The binder covers a largely helical surface of heme oxygenase from Roseovarius indicus, where aromatic and aliphatic side chains lie among histidines and numerous arginines. The binder is an 80-residue minibinder, altered by one replacement at a time, and each variant is compared with the current lead, initially the starting design. All structures and binding effects described here come from computation, and none has been measured in the laboratory.

Target sequence: MSTPSLREALRAHTDAEHQALHRHAAFDGLFRGTLDVVGYRALMIRLYGFHTPLDRAIMETLAGRPAPDSGYRYAPRAPLLAQDMQALGAPGGTPPLCPGARALVTPDTIGGVLYVLEGATMGGSQIDRAAHRLLGHDGPAGRRYWAWCRAEGKHRWPLTLRHLDHLQSTGAPLPPLLHGALGTFRLLADWLAPLDLPAPIPQARRA

Starting binder sequence: MSIFDKMFEKLSEEELYERMEKKIGYIPKDEIKEVPLDRRSDFLGFNFFSYMEDNDEFMKLYEESEDDDDLAEKLLEYLK

Predicted structure:
């Protein structure tokens, strides 16, 4: 019996964490139409706080290293999220930033971190449509991050998978990659946990 | 339009779900019954892409498609 590929192993060992994020109340509310603009703004602020330190950790880890032969190139998420926060009327000042990103991202773990982040861009098309319905206007203001995911996910994900295939071909060990992937899912789930509430209470305050 | 909106122009929900289960083993989550009809395609797509994202045959169709319309047509053929 052949050994599972790195991507098969990453999928198998992270599926539970991945599915838990799909059940998160903010995403569930987006697709059911029950999330209001206050809740959506809170989500986008938390995502900015998650991606800002993670973008930095990833780019610092990649600095001075050759670009992957697969053609994959990391693109920071925080600038688009900053525009979305501003469009949504986020309070001034620095929002909370997610701790732990630097320790998670190393040369050995980064392939697993990117597996999670680029897999998430695949889902952005559906999120973009749901955000568009929520915001109720034709322009991209407030949903530029999801629109970017929709435009880019089609080619970014295959390039990520090819990079993992390359890592496999060079004998990269699974445990660090799995640590990066599980760590990314868990860090995000913990960071979003304060928003995982099935209550319409923020809508009642605005009425 | 989402990919599932385009596929539903050609197939009923029941027929599409039967094909997905038969060909790829995908069974939509029970929660879809609680999702408003005008939102089901995006909910279904969100979960479907997660299910299929490391499937080599799907990724080949995905990479080869020019846009969502083309991907929907390729998926309709694949699920026959």
């Amino acid at each position: 019996m052949s050994t599972p590929s790195l991507r098969e192993a990453l999928r198998a060992h992270t599926d539970a964490e991945h599915q838990a994020l799909h059940r998160h109340a903010a995403f569930d509310g987006l697709f059911r139409g029950t999330l209001d603009v206050v809740g959506y703004r809170a989500l986008m602020i938390r995502l900015y706080g998650f991606h800002t330190p993670l973008d930095r950790a990833i780019m610092e880890t990649l600095a001075g290293r050759p670009a992957p032969d697969s053609g994959y190139r990391y693109a920071p998420r925080a600038p688009l999220l900053a525009q979305d926060m501003q469009a949504l009327g986020a309070p001034g000042g620095t929002p909370p930033l997610c701790p732990g990103a630097r320790a998670l991202v190393t040369p050995d773990t980064i392939g697993g971190v990117l597996y999670v982040l680029e897999g998430a861009t695949m889902g952005g098309s559906q999120i973009d449509r749901a955000a568009h319905r929520l915001l109720g206007h034709d322009g991209p203001a407030g949903r530029r991050y999801w629109a970017w995911c929709r435009a880019e996910g089609k080619h970014r994900w295959p390039l990520t998978l090819r990079h993992l295939d390359h890592l496999q071909s060079t004998g990269a060990p699974l445990p660090p990659l799995l640590h990066g992937a599980l760590g990314t899912f868990r860090l995000l789930a913990d960071w979003l946990a304060p928003l995982d509430l099935p209550a319409p209470i923020p809508q009642a305050r605005r009425a | 339009m989402s990919i599932f909106d385009k596929m539903f122009e050609k197939l009923s929900e029941e027929e599409l779900y039967e094909r997905m289960e038969k060909k790829i083993g995908y069974i939509p989550k029970d929660e879809i019954k609680e999702v408003p009809l005008d939102r089901r395609s995006d909910f279904l797509g969100f979960n479907f892409f997660s299910y299929m994202e490391d499937n080599d045959e799907f990724m080949k169709l995905y990479e080869e498609s020019e846009d969502d319309d083309d991907l929907a047509e390729k998926l309709l053929e694949y699920l026959k």

## Variant 1: R39Q

R39Q is predicted to be strongly deleterious. The binder's loop residue Arg39 rests against target Arg32 and Gly33, despite the nearby positive charge of target Arg133. Glutamine removes that repulsion, packs on Arg133 and hydrogen-bonds to the Gly33 backbone, but gives up the Arg32 contact, which may be worth more.

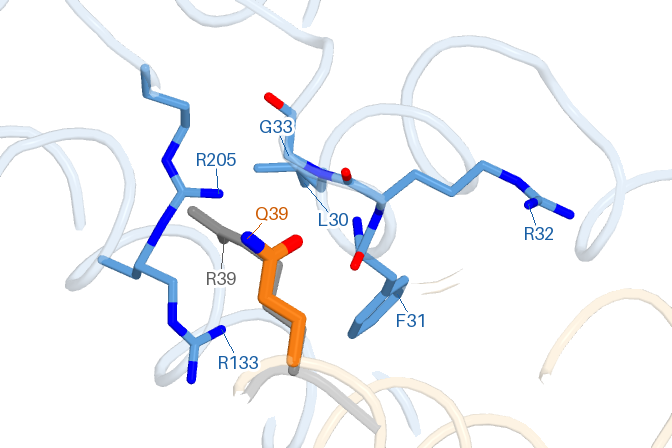
R39Q near target Arg32, Gly33 and Arg133, with the old side chain gray, the new one orange and target residues blue. These views use one predicted model apiece and draw its polar contacts as dashes; the discussion ignores those that don't recur across predictions.

## Variant 2: P36V

P36V is also predicted to be strongly deleterious. The binder's Pro36 only grazes target Arg32, yet the valine variant cannot be placed reliably on the target. Proline restricts the backbone, so its role may be to shape this loop.

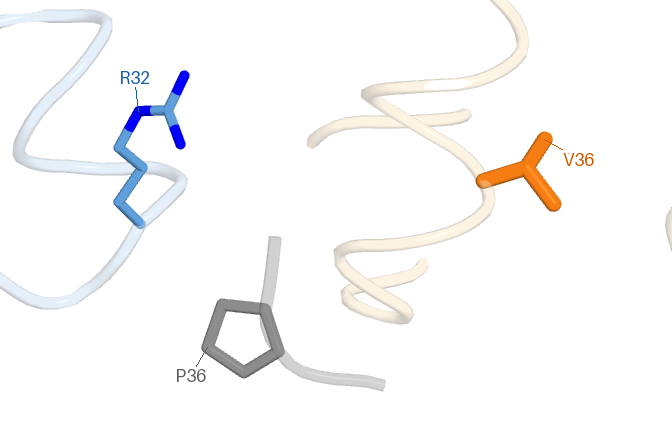
P36V beside target Arg32, with the variant overlaid on the earlier design's pose.

## Variant 3: D56S

In helix 5, D56S is predicted to be deleterious. The binder's Asp56 forms a salt bridge with target Arg7, which the shorter, uncharged serine scarcely reaches. The lost charge pair is the likely cost.

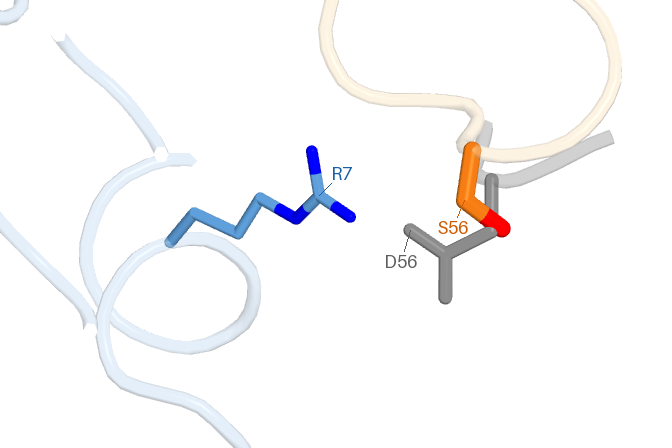
D56S beside target Arg7.

## Variant 4: D42Q

For D42Q, the prediction is strongly deleterious. From binder helix 4, Asp42 lies against target Phe31, Gln126 and Arg129 and pairs with Arg133. Glutamine yields no trustworthy model of the complex, suggesting that a compact, negative side chain is needed among these arginines.

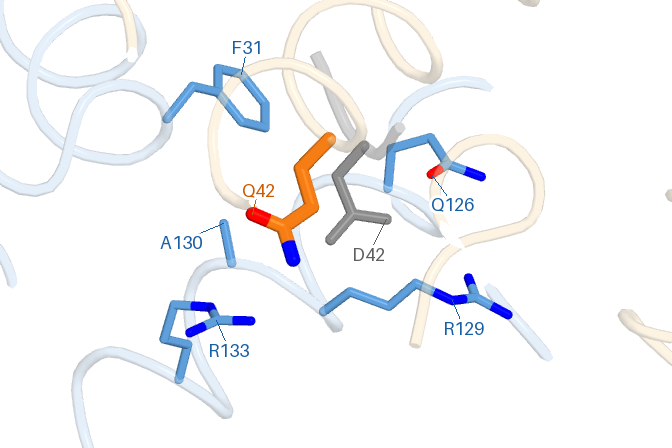
D42Q among target Phe31, Gln126, Arg129 and Arg133.

## Variant 5: E34D

E34D is predicted to be neutral and is not retained. Glu34, in binder helix 3, forms a salt bridge with target Arg32. Aspartate keeps the charge but makes only marginal contact, so the direct bridge appears dispensable.

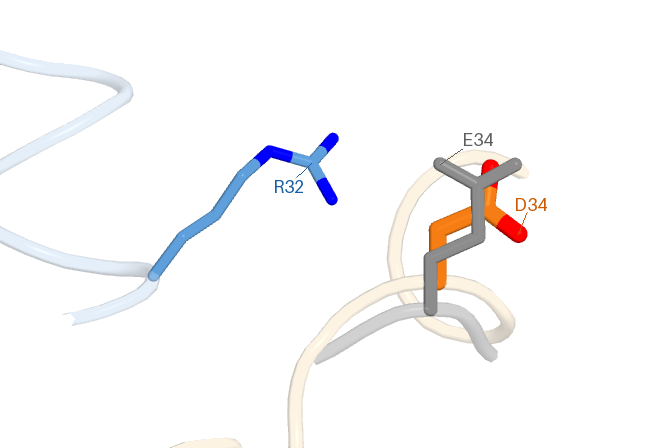
E34D beside target Arg32.

## Variant 6: E63M

E63M is predicted to be deleterious. Glu63, in binder helix 5, packs on target Pro158 and pairs with Arg162. Methionine trades that salt bridge for broader packing across Met122, Lys154, Trp157 and Pro158. Elsewhere, binder Ser2, Glu34 and Asp42 lose contacts, so the local gain may come at the expense of the overall fit.

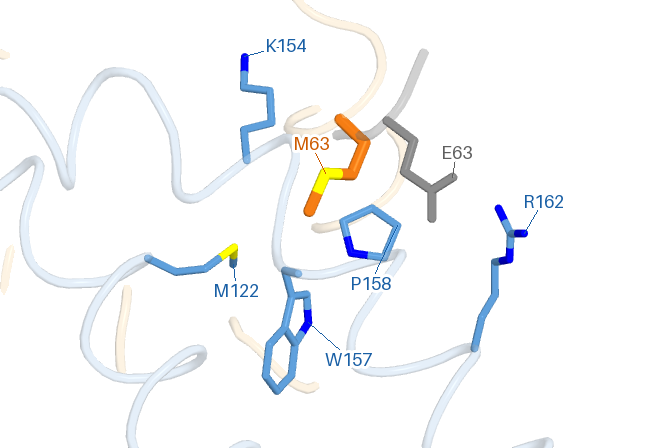
E63M near target Met122, Lys154, Trp157, Pro158 and Arg162.

## Variant 7: D68G

A strongly deleterious effect is predicted for D68G. Asp68, in binder helix 6, forms a salt bridge with target Arg129, whereas glycine makes no lasting contact. Besides removing the charge, glycine may destabilize the helix.

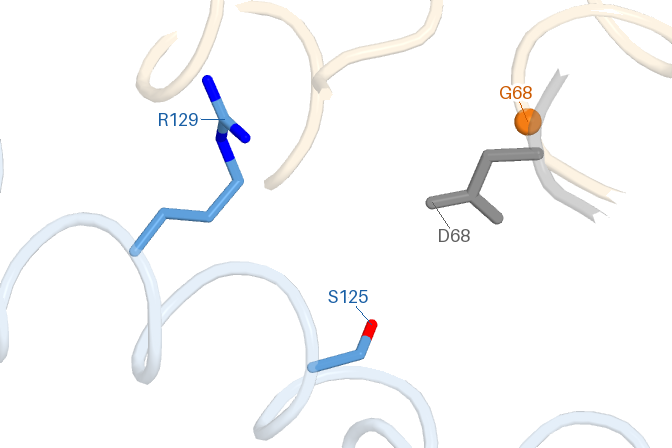
D68G near target Ser125 and Arg129.

## Variant 8: E66D

E66D is predicted to be neutral, leaving the current lead unchanged. At this binder loop position, both acids merely brush target Lys154, and shortening such a peripheral side chain seems to matter little.

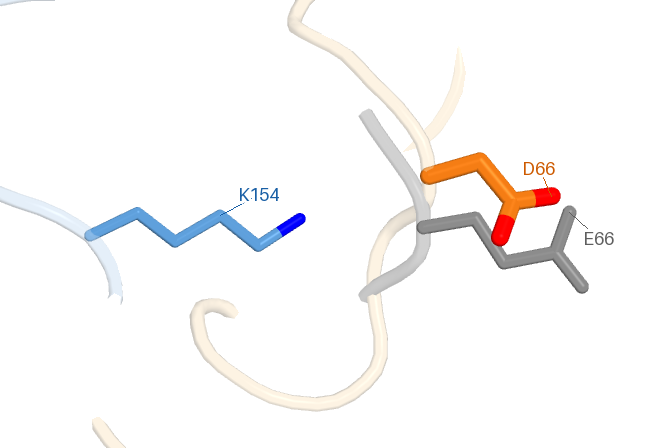
E66D beside target Lys154.

## Variant 9: E63Q

E63Q is predicted to be beneficial, and this variant becomes the current lead. Glutamine keeps the packing on target Pro158 without the salt bridge to Arg162. Elsewhere, binder Met59 gains contact with target Met122, and binder Asp54 switches from target Arg11 to Arg7. Since methionine also loses the bridge but fares worse, a polar, uncharged side chain seems to suit position 63, although the contacts do not establish why.

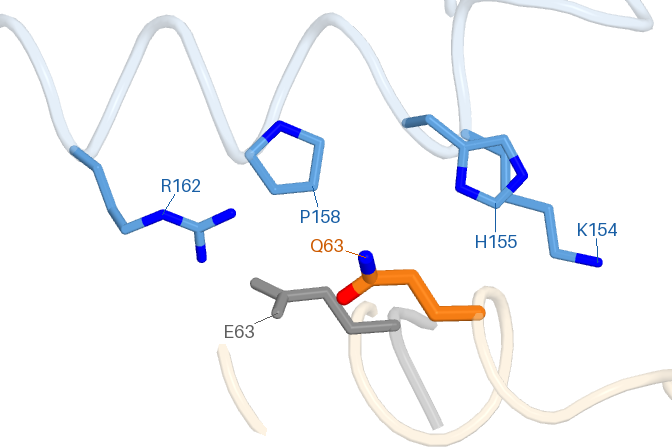
E63Q near target Lys154, Pro158 and Arg162.

## Variant 10: V35M

V35M, made on the new lead, is predicted to be deleterious. Both valine and methionine pack on target Arg32 from a binder loop, so the local contact offers no explanation. Salt bridges rearrange nearby, with binder Asp38 losing target Arg133 and binder Asp42 moving to it from Arg129, perhaps because the longer side chain disturbs the loop.

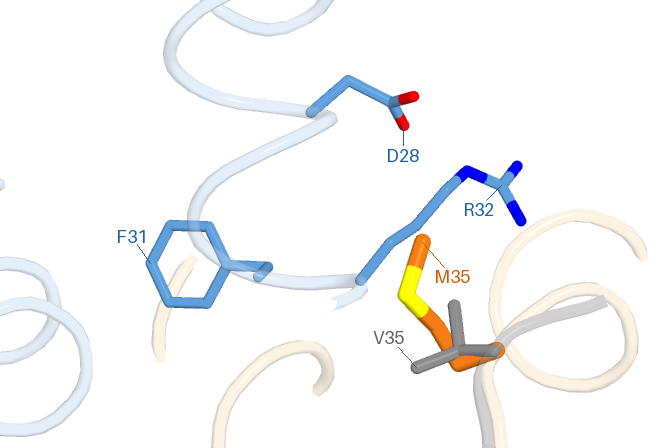
V35M near target Phe31 and Arg32.

## Variant 11: S50P

S50P is predicted to be strongly deleterious. The backbone of Ser50, in binder helix 4, hydrogen-bonds to target Arg11. Proline loses this bond and packs on His18 and His22 instead. Lacking an amide hydrogen, it probably distorts the helix, consistent with binder Phe46 leaving target Gly123 and binder Phe49 leaving Met122.

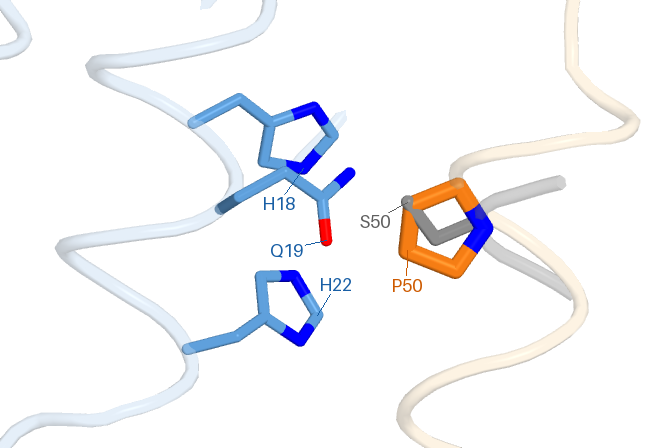
S50P near target His18, Gln19 and His22.

## Variant 12: R39N

The predicted effect of R39N is deleterious. Asparagine abandons the packing on target Arg32 and Gly33, settles against Phe31, and hydrogen-bonds to the Phe31 backbone and to Arg133. These bonds apparently fail to compensate, and the salt bridge from binder Asp38 to Arg133 also disappears.

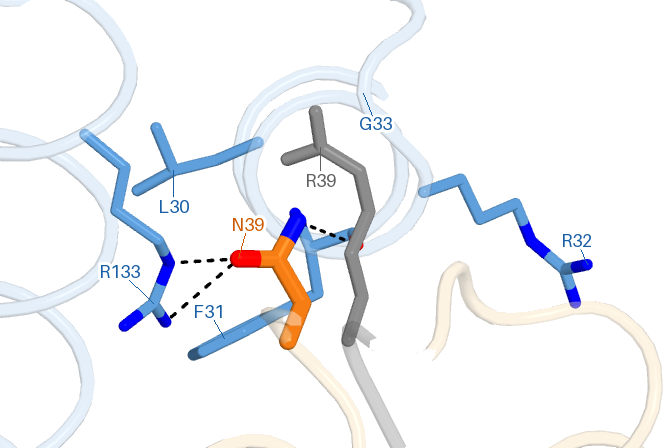
R39N among target Phe31, Arg32, Gly33 and Arg133.

## Variant 13: R39T

R39T is likewise predicted to be deleterious. Threonine hydrogen-bonds to the backbone of target Phe31 and packs on Arg133, but no longer covers Arg32 and Gly33. Binder Glu34 and Asp38 lose their salt bridges, suggesting that the effect spreads along this segment.

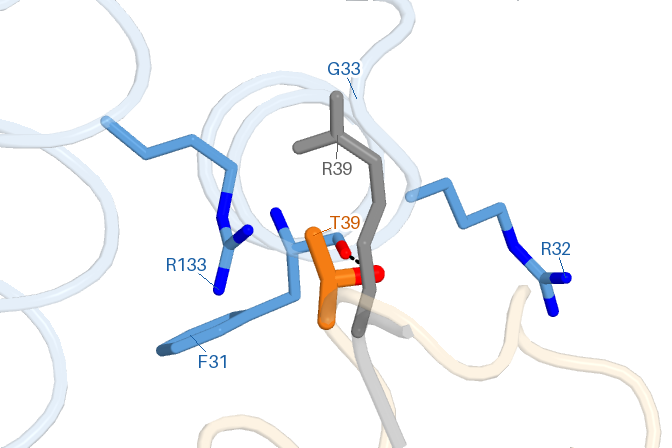
R39T among target Phe31, Arg32, Gly33 and Arg133.

## Variant 14: R39S

With R39S, the prediction is again deleterious. Serine offers only a hydrogen bond to the target's Phe31 backbone, and binder Glu34 and Asp38 lose the same bridges. So far, arginine's reach across target Arg32 seems to outweigh relief from charge repulsion.

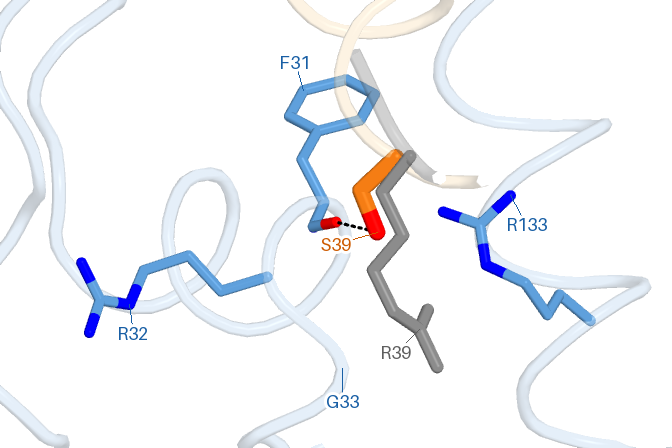
R39S among target Phe31, Arg32, Gly33 and Arg133.

## Variant 15: E34I

E34I is predicted to be strongly deleterious. In the current lead, binder Glu34 engages target Arg32 through a salt bridge and a backbone hydrogen bond, and isoleucine keeps neither. Because aspartate is tolerated without the bridge, albeit in the starting design, the penalty may reflect the missing negative charge or the poor fit of a branched, nonpolar residue.

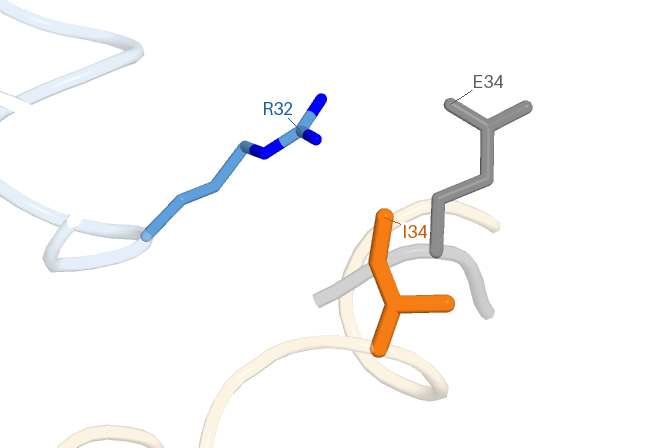
E34I beside target Arg32.

## Variant 16: E53M

E53M is predicted to be beneficial and joins E63Q in the current lead. Glu53, in binder helix 4, pairs with target Arg11 while lying against nonpolar Met122 and Trp157. Methionine keeps that packing and the backbone hydrogen bond to Trp157, and also reaches Gly119. A flexible hydrophobic side chain plausibly suits this patch better than a carboxylate, while binder Asp54 takes over the bridge to Arg11.

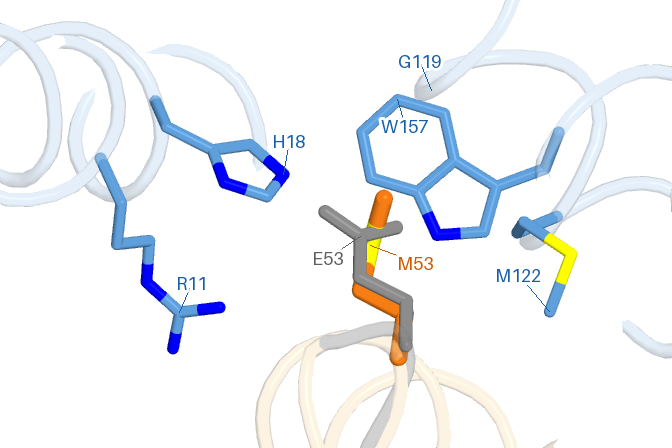
E53M among target Arg11, Gly119, Met122 and Trp157.

## Variant 17: F46Q

For F46Q, a strongly deleterious effect is predicted. From binder helix 4, the Phe46 ring packs on target His22, Phe31, Gly123, Gln126 and Ile127. Glutamine loses Gly123 and Ile127, and the neighboring Asn47 loses its hydrogen bond to His22. A narrow, polar side chain probably leaves this largely hydrophobic site underfilled.

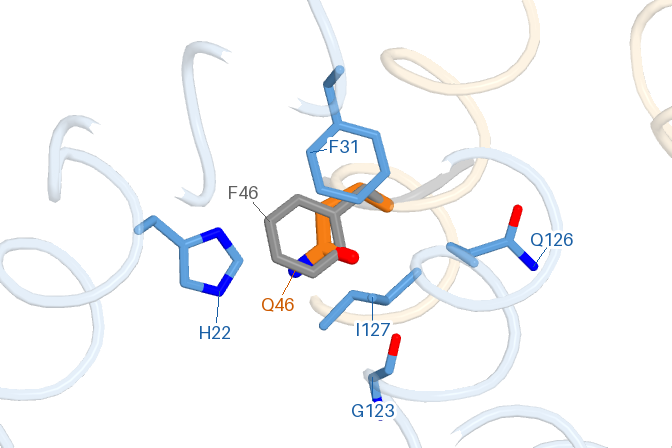
F46Q among target His22, Phe31, Gly123, Gln126 and Ile127.

## Variant 18: R39N

On the lead containing Met53, R39N is predicted to be neutral and is not retained. Asparagine again packs on target Phe31 and hydrogen-bonds to its backbone and to Arg133. This time binder Pro36 gains packing on target Arg32, possibly replacing the contact that Arg39 provides. The same replacement can thus fare differently in different backgrounds.

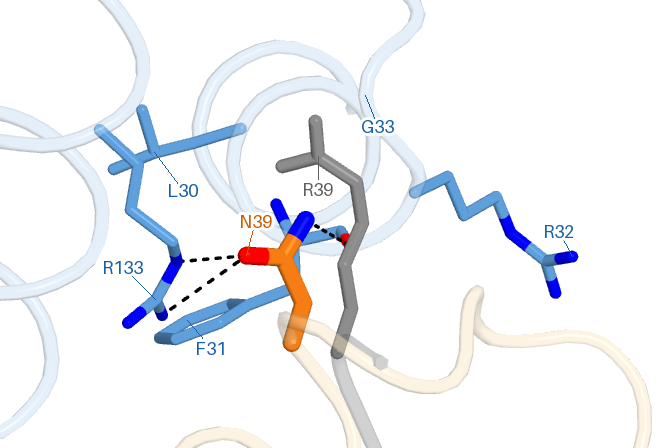
R39N in the Met53 background, among target Phe31, Arg32, Gly33 and Arg133.

## The resulting design and the target's preferences

The best design combines E63Q and E53M. It is predicted to be a large improvement on the starting design, and its interface is modelled with confidence.

Final binder sequence: MSIFDKMFEKLSEEELYERMEKKIGYIPKDEIKEVPLDRRSDFLGFNFFSYMMDNDEFMKLYQESEDDDDLAEKLLEYLK

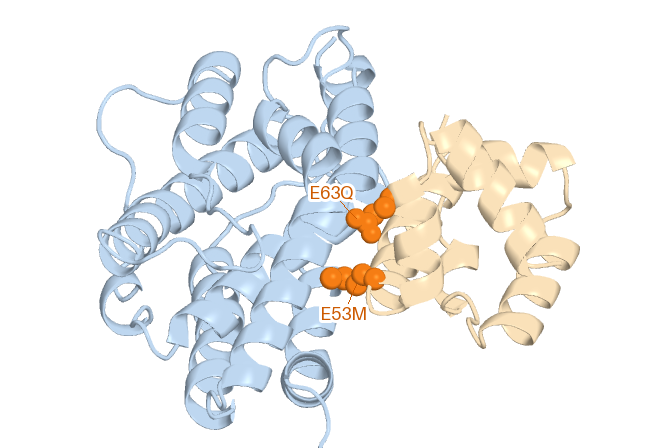
The whole final complex, with the target pale blue, the binder pale orange and the changed side chains as orange spheres.

The predictions favor a hydrophobic center on binder helix 4, with an aromatic ring at position 46 against target Phe31 and Ile127, and methionine at 53 against Gly119, Met122 and Trp157. Binder Met59 and Tyr62 extend this packing, although neither is tested. At position 63, beside target Pro158, glutamine is preferred to glutamate or methionine.

Around this center, the predictions favor acidic binder residues facing the target's arginines: Asp42 near Arg129 and Arg133, Asp56 at Arg7, either acid at 34 near Arg32, and Asp68, which pairs with Arg129 initially and Arg150 in the final model. In the adjoining loop, they support keeping Val35, Pro36 and Arg39, with asparagine an equal alternative at 39 only in the final background.

The changes to avoid, by these predictions, are removing the charge at 34, 42, 56 or 68, exchanging the ring at 46 for a polar side chain, and introducing proline at 50 or valine at 36.